# Fitting a helical minibinder to an NlpC/P60 protein

Loops rich in polar and charged residues pose a chemical problem: they are already well served by water, and a binder must compensate for the hydration it strips away. Such loops form much of this site on an NlpC/P60 domain-containing protein, approached here with a 65-residue minibinder.

Target sequence: MLRKTIILLLFFAITACGPGKKRRTYSKTRTVTVEGSNTDTSPKPKSKKEGRKNAKANRIISTALTYSGTRYKYGGTTKKGMDCSGLVYVSLKENDIMFPRTSYQMALEGEKIQIARVEKGDLLFFKTSKTGKRINHVGLVVDVKGNDIKFIHATTSRGVLVSSLREGYWNSAFVKAMRIL

Starting binder: QRERDERTMESLLDAKENLLDQLDEAKARGDTELAARLKAQIKNLGKIIKAFQAYMDAREEAAQQ

Folding the sequences together gives this model.
Amino acid sequence: MLRKTIILLLFFAITACGPGKKRRTYSKTRTVTVEGSNTDTSPKPKSKKEGRKNAKANRIISTALTYSGTRYKYGGTTKKGMDCSGLVYVSLKENDIMFPRTSYQMALEGEKIQIARVEKGDLLFFKTSKTGKRINHVGLVVDVKGNDIKFIHATTSRGVLVSSLREGYWNSAFVKAMRIL
Amino acid sequence: QRERDERTMESLLDAKENLLDQLDEAKARGDTELAARLKAQIKNLGKIIKAFQAYMDAREEAAQQ
Repeated sequence: MLRKTIILLLFFAITACGPGKKRRTYSKTRTVTVEGSNTDTSPKPKSKKEGRKNAKANRIISTALTYSGTRYKYGGTTKKGMDCSGLVYVSLKENDIMFPRTSYQMALEGEKIQIARVEKGDLLFFKTSKTGKRINHVGLVVDVKGNDIKFIHATTSRGVLVSSLREGYWNSAFVKAMRIL
Repeated sequence: QRERDERTMESLLDAKENLLDQLDEAKARGDTELAARLKAQIKNLGKIIKAFQAYMDAREEAAQQ
């Protein structure tokens, strides 16, 4: 019954997504905003260890940004095409960090970080499926300015780009942040 | 059309994630027969996703000519 099960799940997913209507509007982007963060956007590390972490985060972010505009490709990890976890995977691998390949497995690694404490280099995890319960999307935080958290990720419709967590779709899909550095 | 193909890919990926959730639940219960059927369904869906990606790649190449 594989075809019948797949067809049923595809039908529910397609119907649940609806004809082009977002689940959230931009008016709700502020529900996940970072409040009371003392993190200065200028890098002023408190210790030598924090300086090394910031430098490594910046290298990983720089690597990820080189893939901006890359189209989506299932299982992809190159400029010919990437999926969401592929972007993060290759950005870490090119900086000598071995990490799981899937967003679900990535979400099991590191320390959970409260949204108010999110910093550059943290990973954001999302659930974009209307019927599934599993984390299925990941992005890398590239900038935090006050309450505005920006992350780079690979999307099926727009490829690799930087988005804001204030955007209603990503705000409503957000599940948790994890620190791996 | 490109937009429809992108929505179809998203739906296929969503379906795979849902099956993986079901597999996790079956394993947690010790339901080995259901887990085996789900693994087979996930494997077949993976083949479908790869085939659909190849179709999308071929459409993209043709559109550039």

All structures and binding effects below are computed, and only experiments could confirm them. Each trial edits the current lead, initially the starting binder. Target residues are labelled as such; all others belong to the binder.

## Trial 1: S11F and D21Q

With S11F and D21Q in helix 1, the design is predicted to bind worse. One edit adds an aromatic ring and the other removes a negative charge, but neither this variant nor the starting binder can be placed reliably on the target, so contacts offer no explanation.

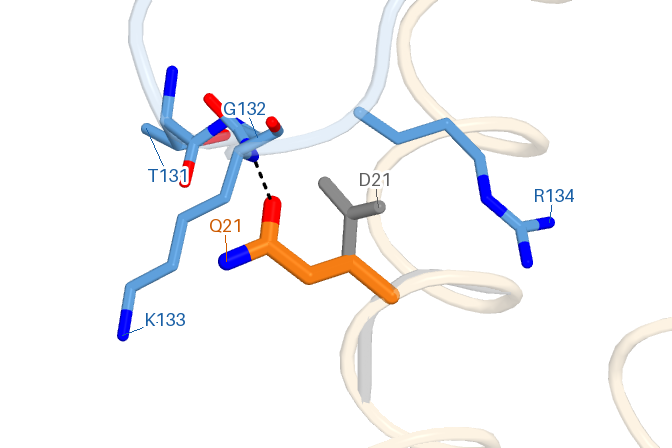
D21Q near target T131, G132, K133 and R134, with the old side chain gray, the new one orange and target residues blue. In every panel, a dashed line is a polar contact in that particular model; the text goes by what most predictions agree on, which may be fewer bonds.

## Trial 2: Q53N

Q53N, in helix 2, leaves predicted binding essentially unchanged. The shorter amide rests against target Y74 and hydrogen-bonds to its backbone, although the uncertain starting placement prevents a comparison of contacts. The edit is not kept.

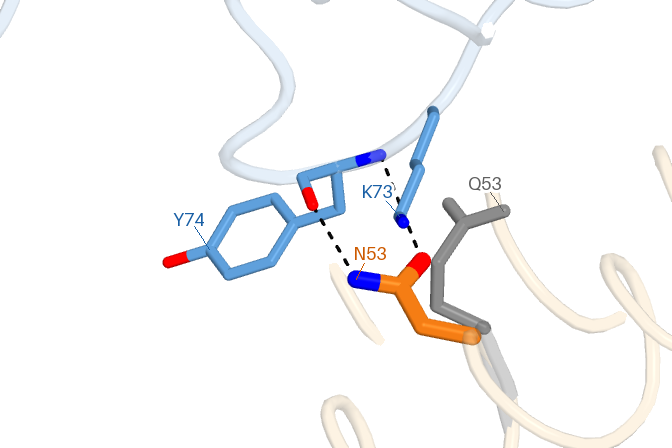
Q53N beside target K73 and Y74.

## Trial 3: G46E and I49L

Together, G46E and I49L in helix 2 are predicted to stabilize the complex. Where placement was uncertain, L49 now lies against target Y74, and E46 grazes that residue. Leucine suits an aromatic neighbour, and replacing glycine may steady the helix, but their contributions cannot be separated. This variant becomes the current lead.

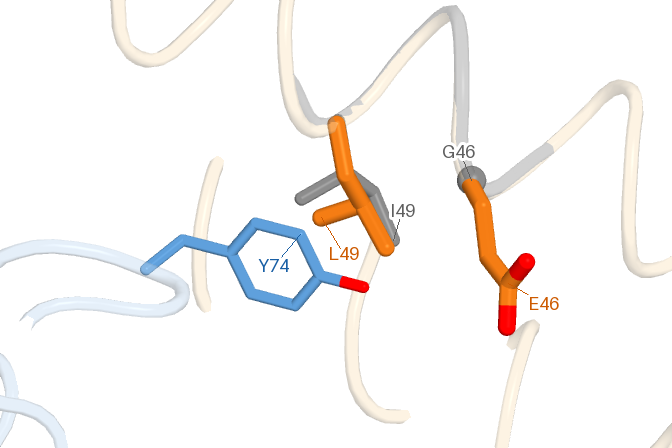
I49L and G46E with target Y74.

## Trial 4: E17T

E17T, in helix 1, improves predicted binding. Glutamate touched target S129 and N136; threonine keeps the former contact, while the binder shifts and N18 gains a hydrogen bond to the backbone of target G132. A smaller, neutral side chain may let the helix settle more comfortably against this loop. T17 is carried forward.

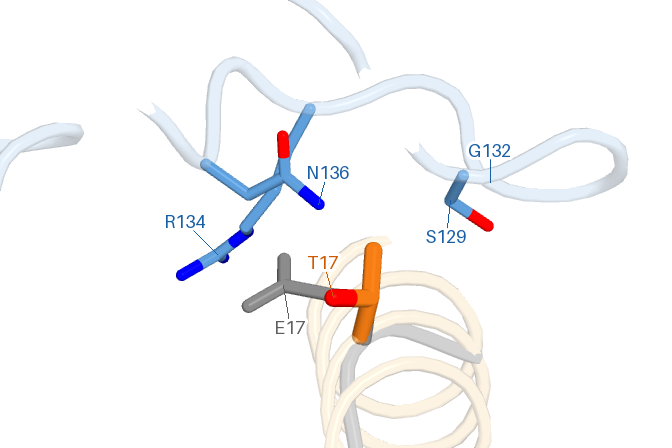
E17T among target S129, G132, R134 and N136.

## Trial 5: D24R and E60R

The charge reversals D24R and E60R are predicted to destabilize the complex greatly. In the current lead, D24 on helix 1 forms a salt bridge with target R134, while E60 on helix 2 has no lasting partner. The variant no longer docks reliably. Repulsion between R24 and target R134 is a plausible cause, though neither edit is tested alone.

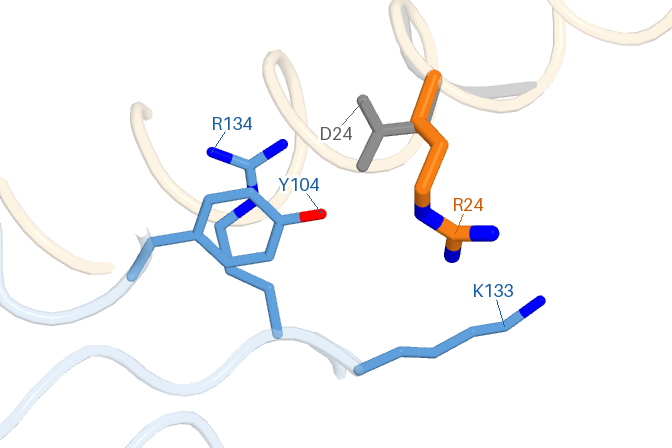
D24R with target Y104, K133 and R134.

## Trial 6: E46D and Q53M

Combining E46D and Q53M gives a design far inferior by the score. E46 only skimmed target Y74, whereas Q53 contacted target K73 and Y74 and hydrogen-bonded to the latter's backbone. Placement now becomes uncertain. Methionine lacks the amide for that bond, and aspartate favors helices less than glutamate, so either edit could contribute.

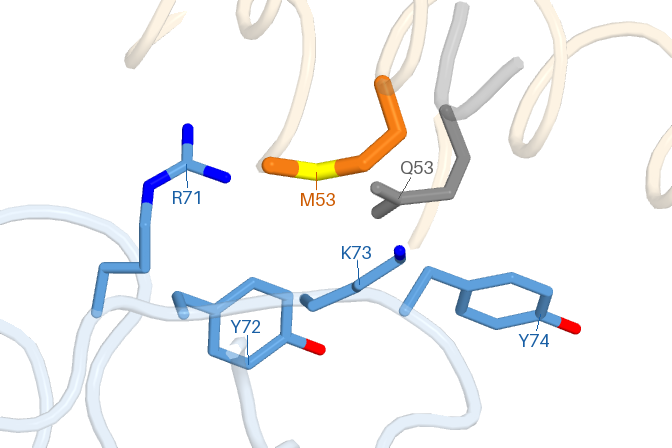
Q53M alongside target R71, Y72, K73 and Y74.

## Trial 7: L13Y

L13Y, in helix 1, sharply reduces predicted binding. Leucine sat against target Y74, and the variant finds no dependable orientation. Tyrosine is bulkier and carries a hydroxyl group, which suggests that this spot prefers a more compact, nonpolar side chain.

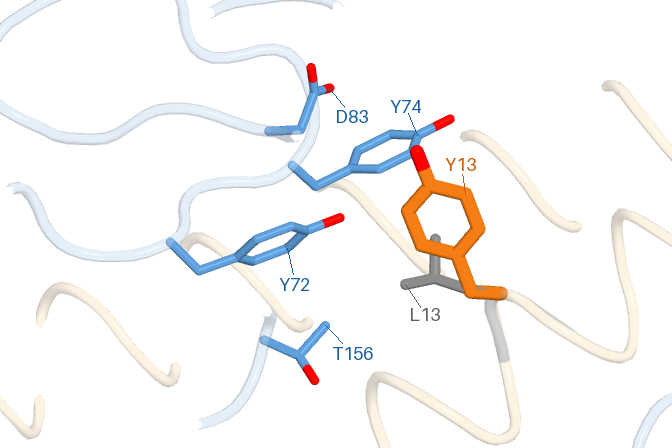
L13Y near target Y72, Y74, D83 and T156.

## Trial 8: K50E

After K50E in helix 2, predicted binding is about the same. Both side chains touch target Y74, although the binder shifts and N18 loses its hydrogen bond to the backbone of target G132. The sign of the charge seems to matter little here, and the current lead keeps K50.

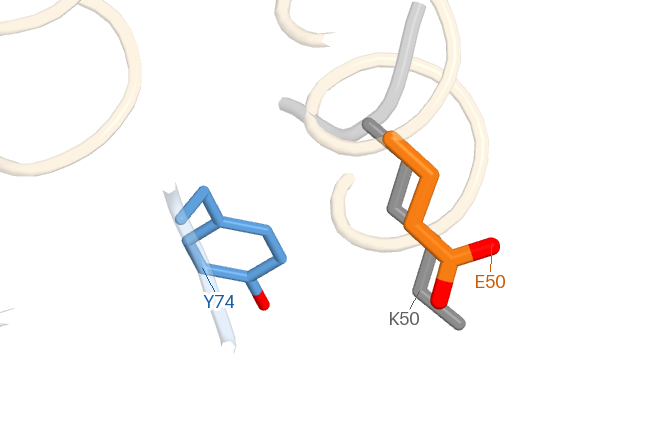
K50E next to target Y74.

## Trial 9: E6D, N18Y and Q53N

The variant carrying E6D, N18Y and Q53N is predicted to bind far better. In helix 1, E6 lay against target S157, whereas D6 only brushes target T156 and S157. N18 hydrogen-bonded to target T131 and the backbone of target G132; Y18 instead leans on target T131. N53 preserves glutamine's contacts, including the backbone hydrogen bond.

The binder also shifts: M9 meets target Y74, T17 meets target G132, and D14 hydrogen-bonds to the backbone of target T131. E25 loses a salt bridge with target K133, and K50 leaves target Y74. The gain may reflect a better overall seating, with no single edit demonstrably responsible. All three enter the current lead.

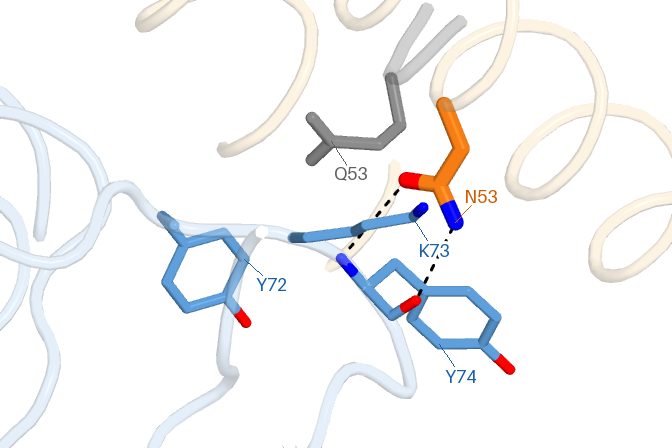
Q53N with target Y72, K73 and Y74.

## Trial 10: D24N, E46D and L49P

D24N, E46D and L49P together are predicted to destabilize the complex severely. Previously, D24 paired with target R134, L49 rested on target Y74 and E46 grazed it; now no placement is trustworthy. Asparagine cannot form a salt bridge, and proline tends to break helices, so several causes are plausible.

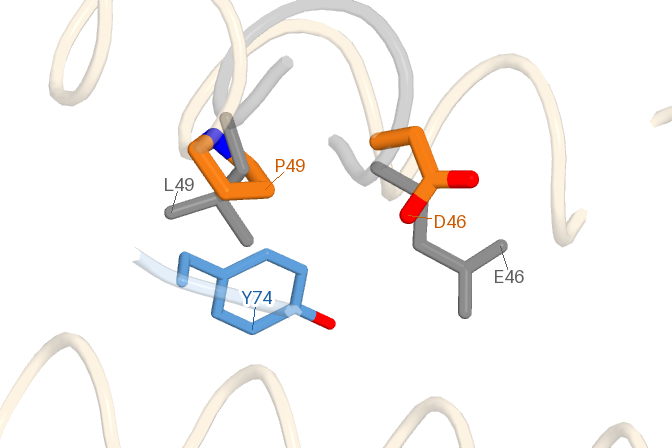
L49P and E46D near target Y74.

## Trial 11: L13Y and L49E

With L13Y and L49E, predicted binding is greatly reduced. L13 contacted target Y72 and Y74. Y13 touches target Y72 and N136, hydrogen-bonds to the latter's backbone, and bonds through its own backbone to target Y74. E49, like leucine, lies against target Y74.

As the binder moves, M9 reaches target T156 and T17 bonds to target N136, but D14 loses hydrogen bonds to target S129 and the backbone of target K130. Those losses, or a charge beside an aromatic ring, may outweigh the new contacts.

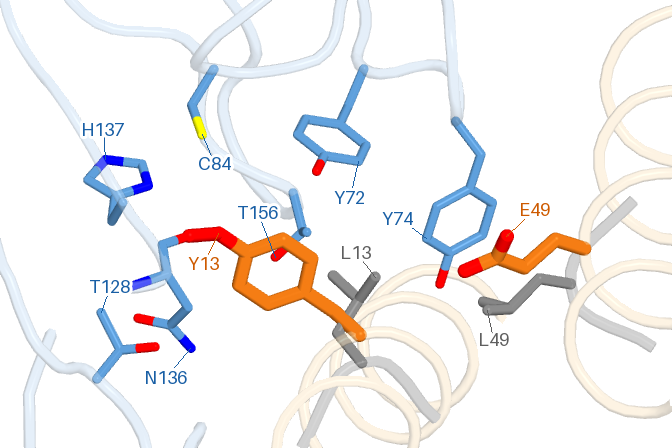
L13Y and L49E amid target residues including Y72, Y74, N136 and T156.

## Trial 12: D6L, N44E and N53Q

The combination of D6L, N44E and N53Q is far inferior by the score. Position 6 still only skims the target, position 44 in helix 2 still lacks a steady partner, and Q53 retains asparagine's contacts. A shift separates L13 from target Y72 and breaks the bond from L20's backbone to target R134, while K50 reaches target Y74 and E60 forms a salt bridge with target R71. These mixed changes do not clearly explain so large a decline.

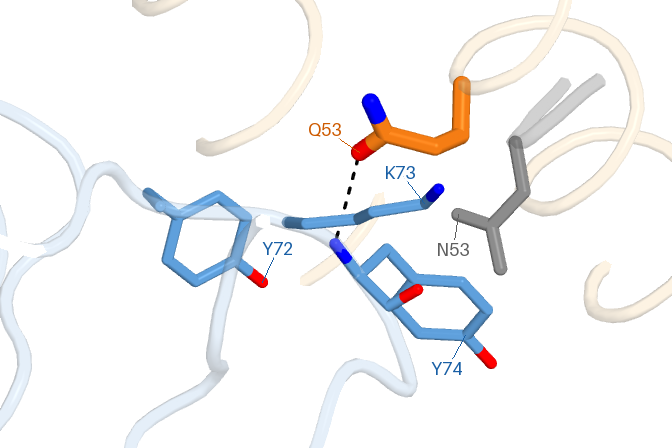
N53Q beside target Y72, K73 and Y74.

## Trial 13: D14I and D21Q

Bearing D14I and D21Q, the design is predicted to bind far worse. D14 hydrogen-bonded to target S129 and T131 and to the backbone of target K130 and T131. D21 bonded to the backbone of target K133 and formed a salt bridge with target R134. Without these carboxylates, docking becomes uncertain, suggesting that one or both anchor helix 1 to the loop.

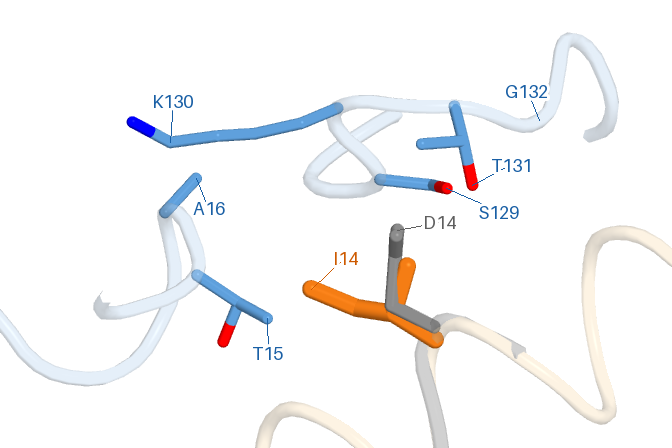
D14I near target residues including S129, K130, T131 and G132.

## Trial 14: L20A

L20A, in helix 1, makes little difference to predicted binding. Alanine keeps both the contact with target R134 and the hydrogen bond to it, while D14 gains contact with target K130. That hydrogen bond uses the binder's backbone, which may explain why the larger side chain is dispensable. The current lead retains L20.

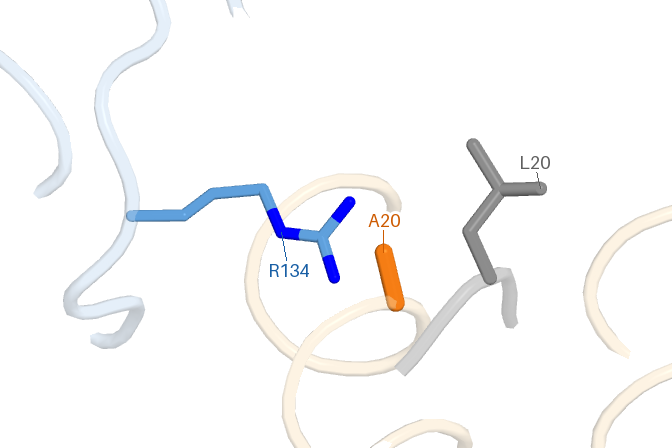
L20A beside target R134.

## Trial 15: R7H and Y18F

R7H and Y18F leave predicted binding roughly unchanged. Neither residue at position 7 in helix 1 steadily engages the target, and F18 rests on target T131 as tyrosine did, suggesting that the hydroxyl adds little. D14 again picks up target K130. Neither edit is kept.

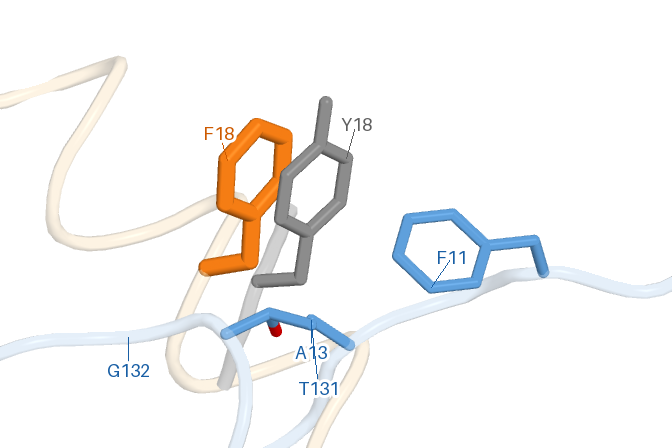
Y18F with target F11, A13, T131 and G132.

## Trial 16: L49E

L49E alone is predicted to destabilize the complex greatly. Glutamate keeps leucine's contact with target Y74 and adds a hydrogen bond to it. However, the binder shifts, and although M9 gains target T156, L13 loses target Y74. The new bond probably cannot repay the disturbed packing and the cost of partly dehydrating a charge.

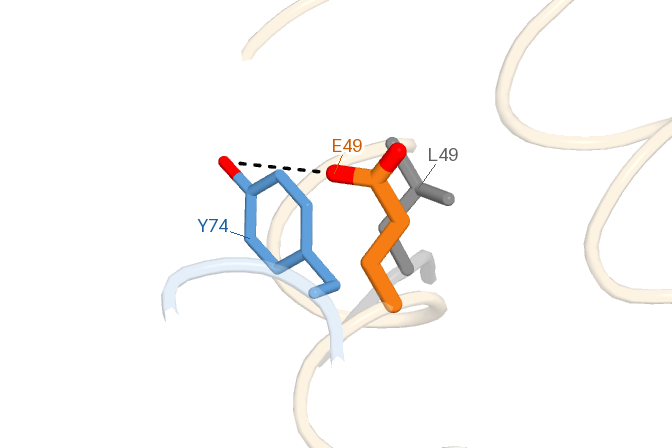
L49E against target Y74.

## What this target wants from a binder

The best design comes from trial 9. It carries E6D, E17T, N18Y, G46E, I49L and Q53N, and is predicted to bind far better than the start, with a confidently modelled interface.

Final binder: QRERDDRTMESLLDAKTYLLDQLDEAKARGDTELAARLKAQIKNLEKILKAFNAYMDAREEAAQQ

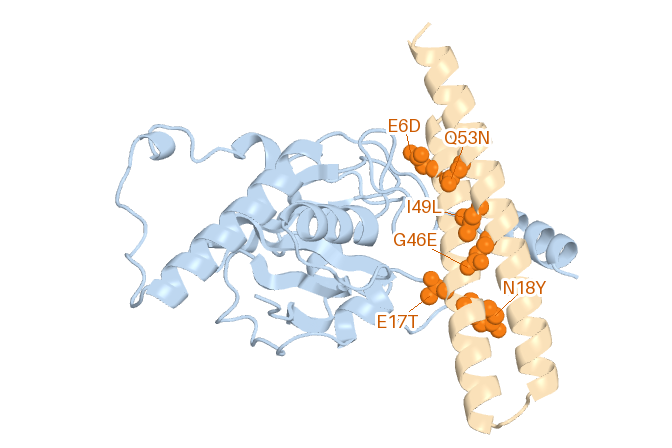
The final complex, with the target pale blue, the binder pale orange and side chains that differ from the start as orange spheres.

Along the target loop from S129 to R134, the predictions favor short polar side chains: D14 and D21 for hydrogen bonds, D21 and D24 for salt bridges with target R134, and a small, neutral T17. Either tyrosine or phenylalanine serves at position 18.

Around target Y72 and Y74, they favor nonpolar packing from M9, L13 and L49, bordered by an amide at position 53 that bonds to the target backbone. D57 adds salt bridges with target R71 and K73, though neither it nor M9 is tested by an edit.

Positions 7, 20 and 50 tolerate the replacements tried. The predictions argue against tyrosine at 13 and glutamate at 49, and, from combined edits only, against proline at 49, methionine at 53 and removing the acids at 14, 21 and 24.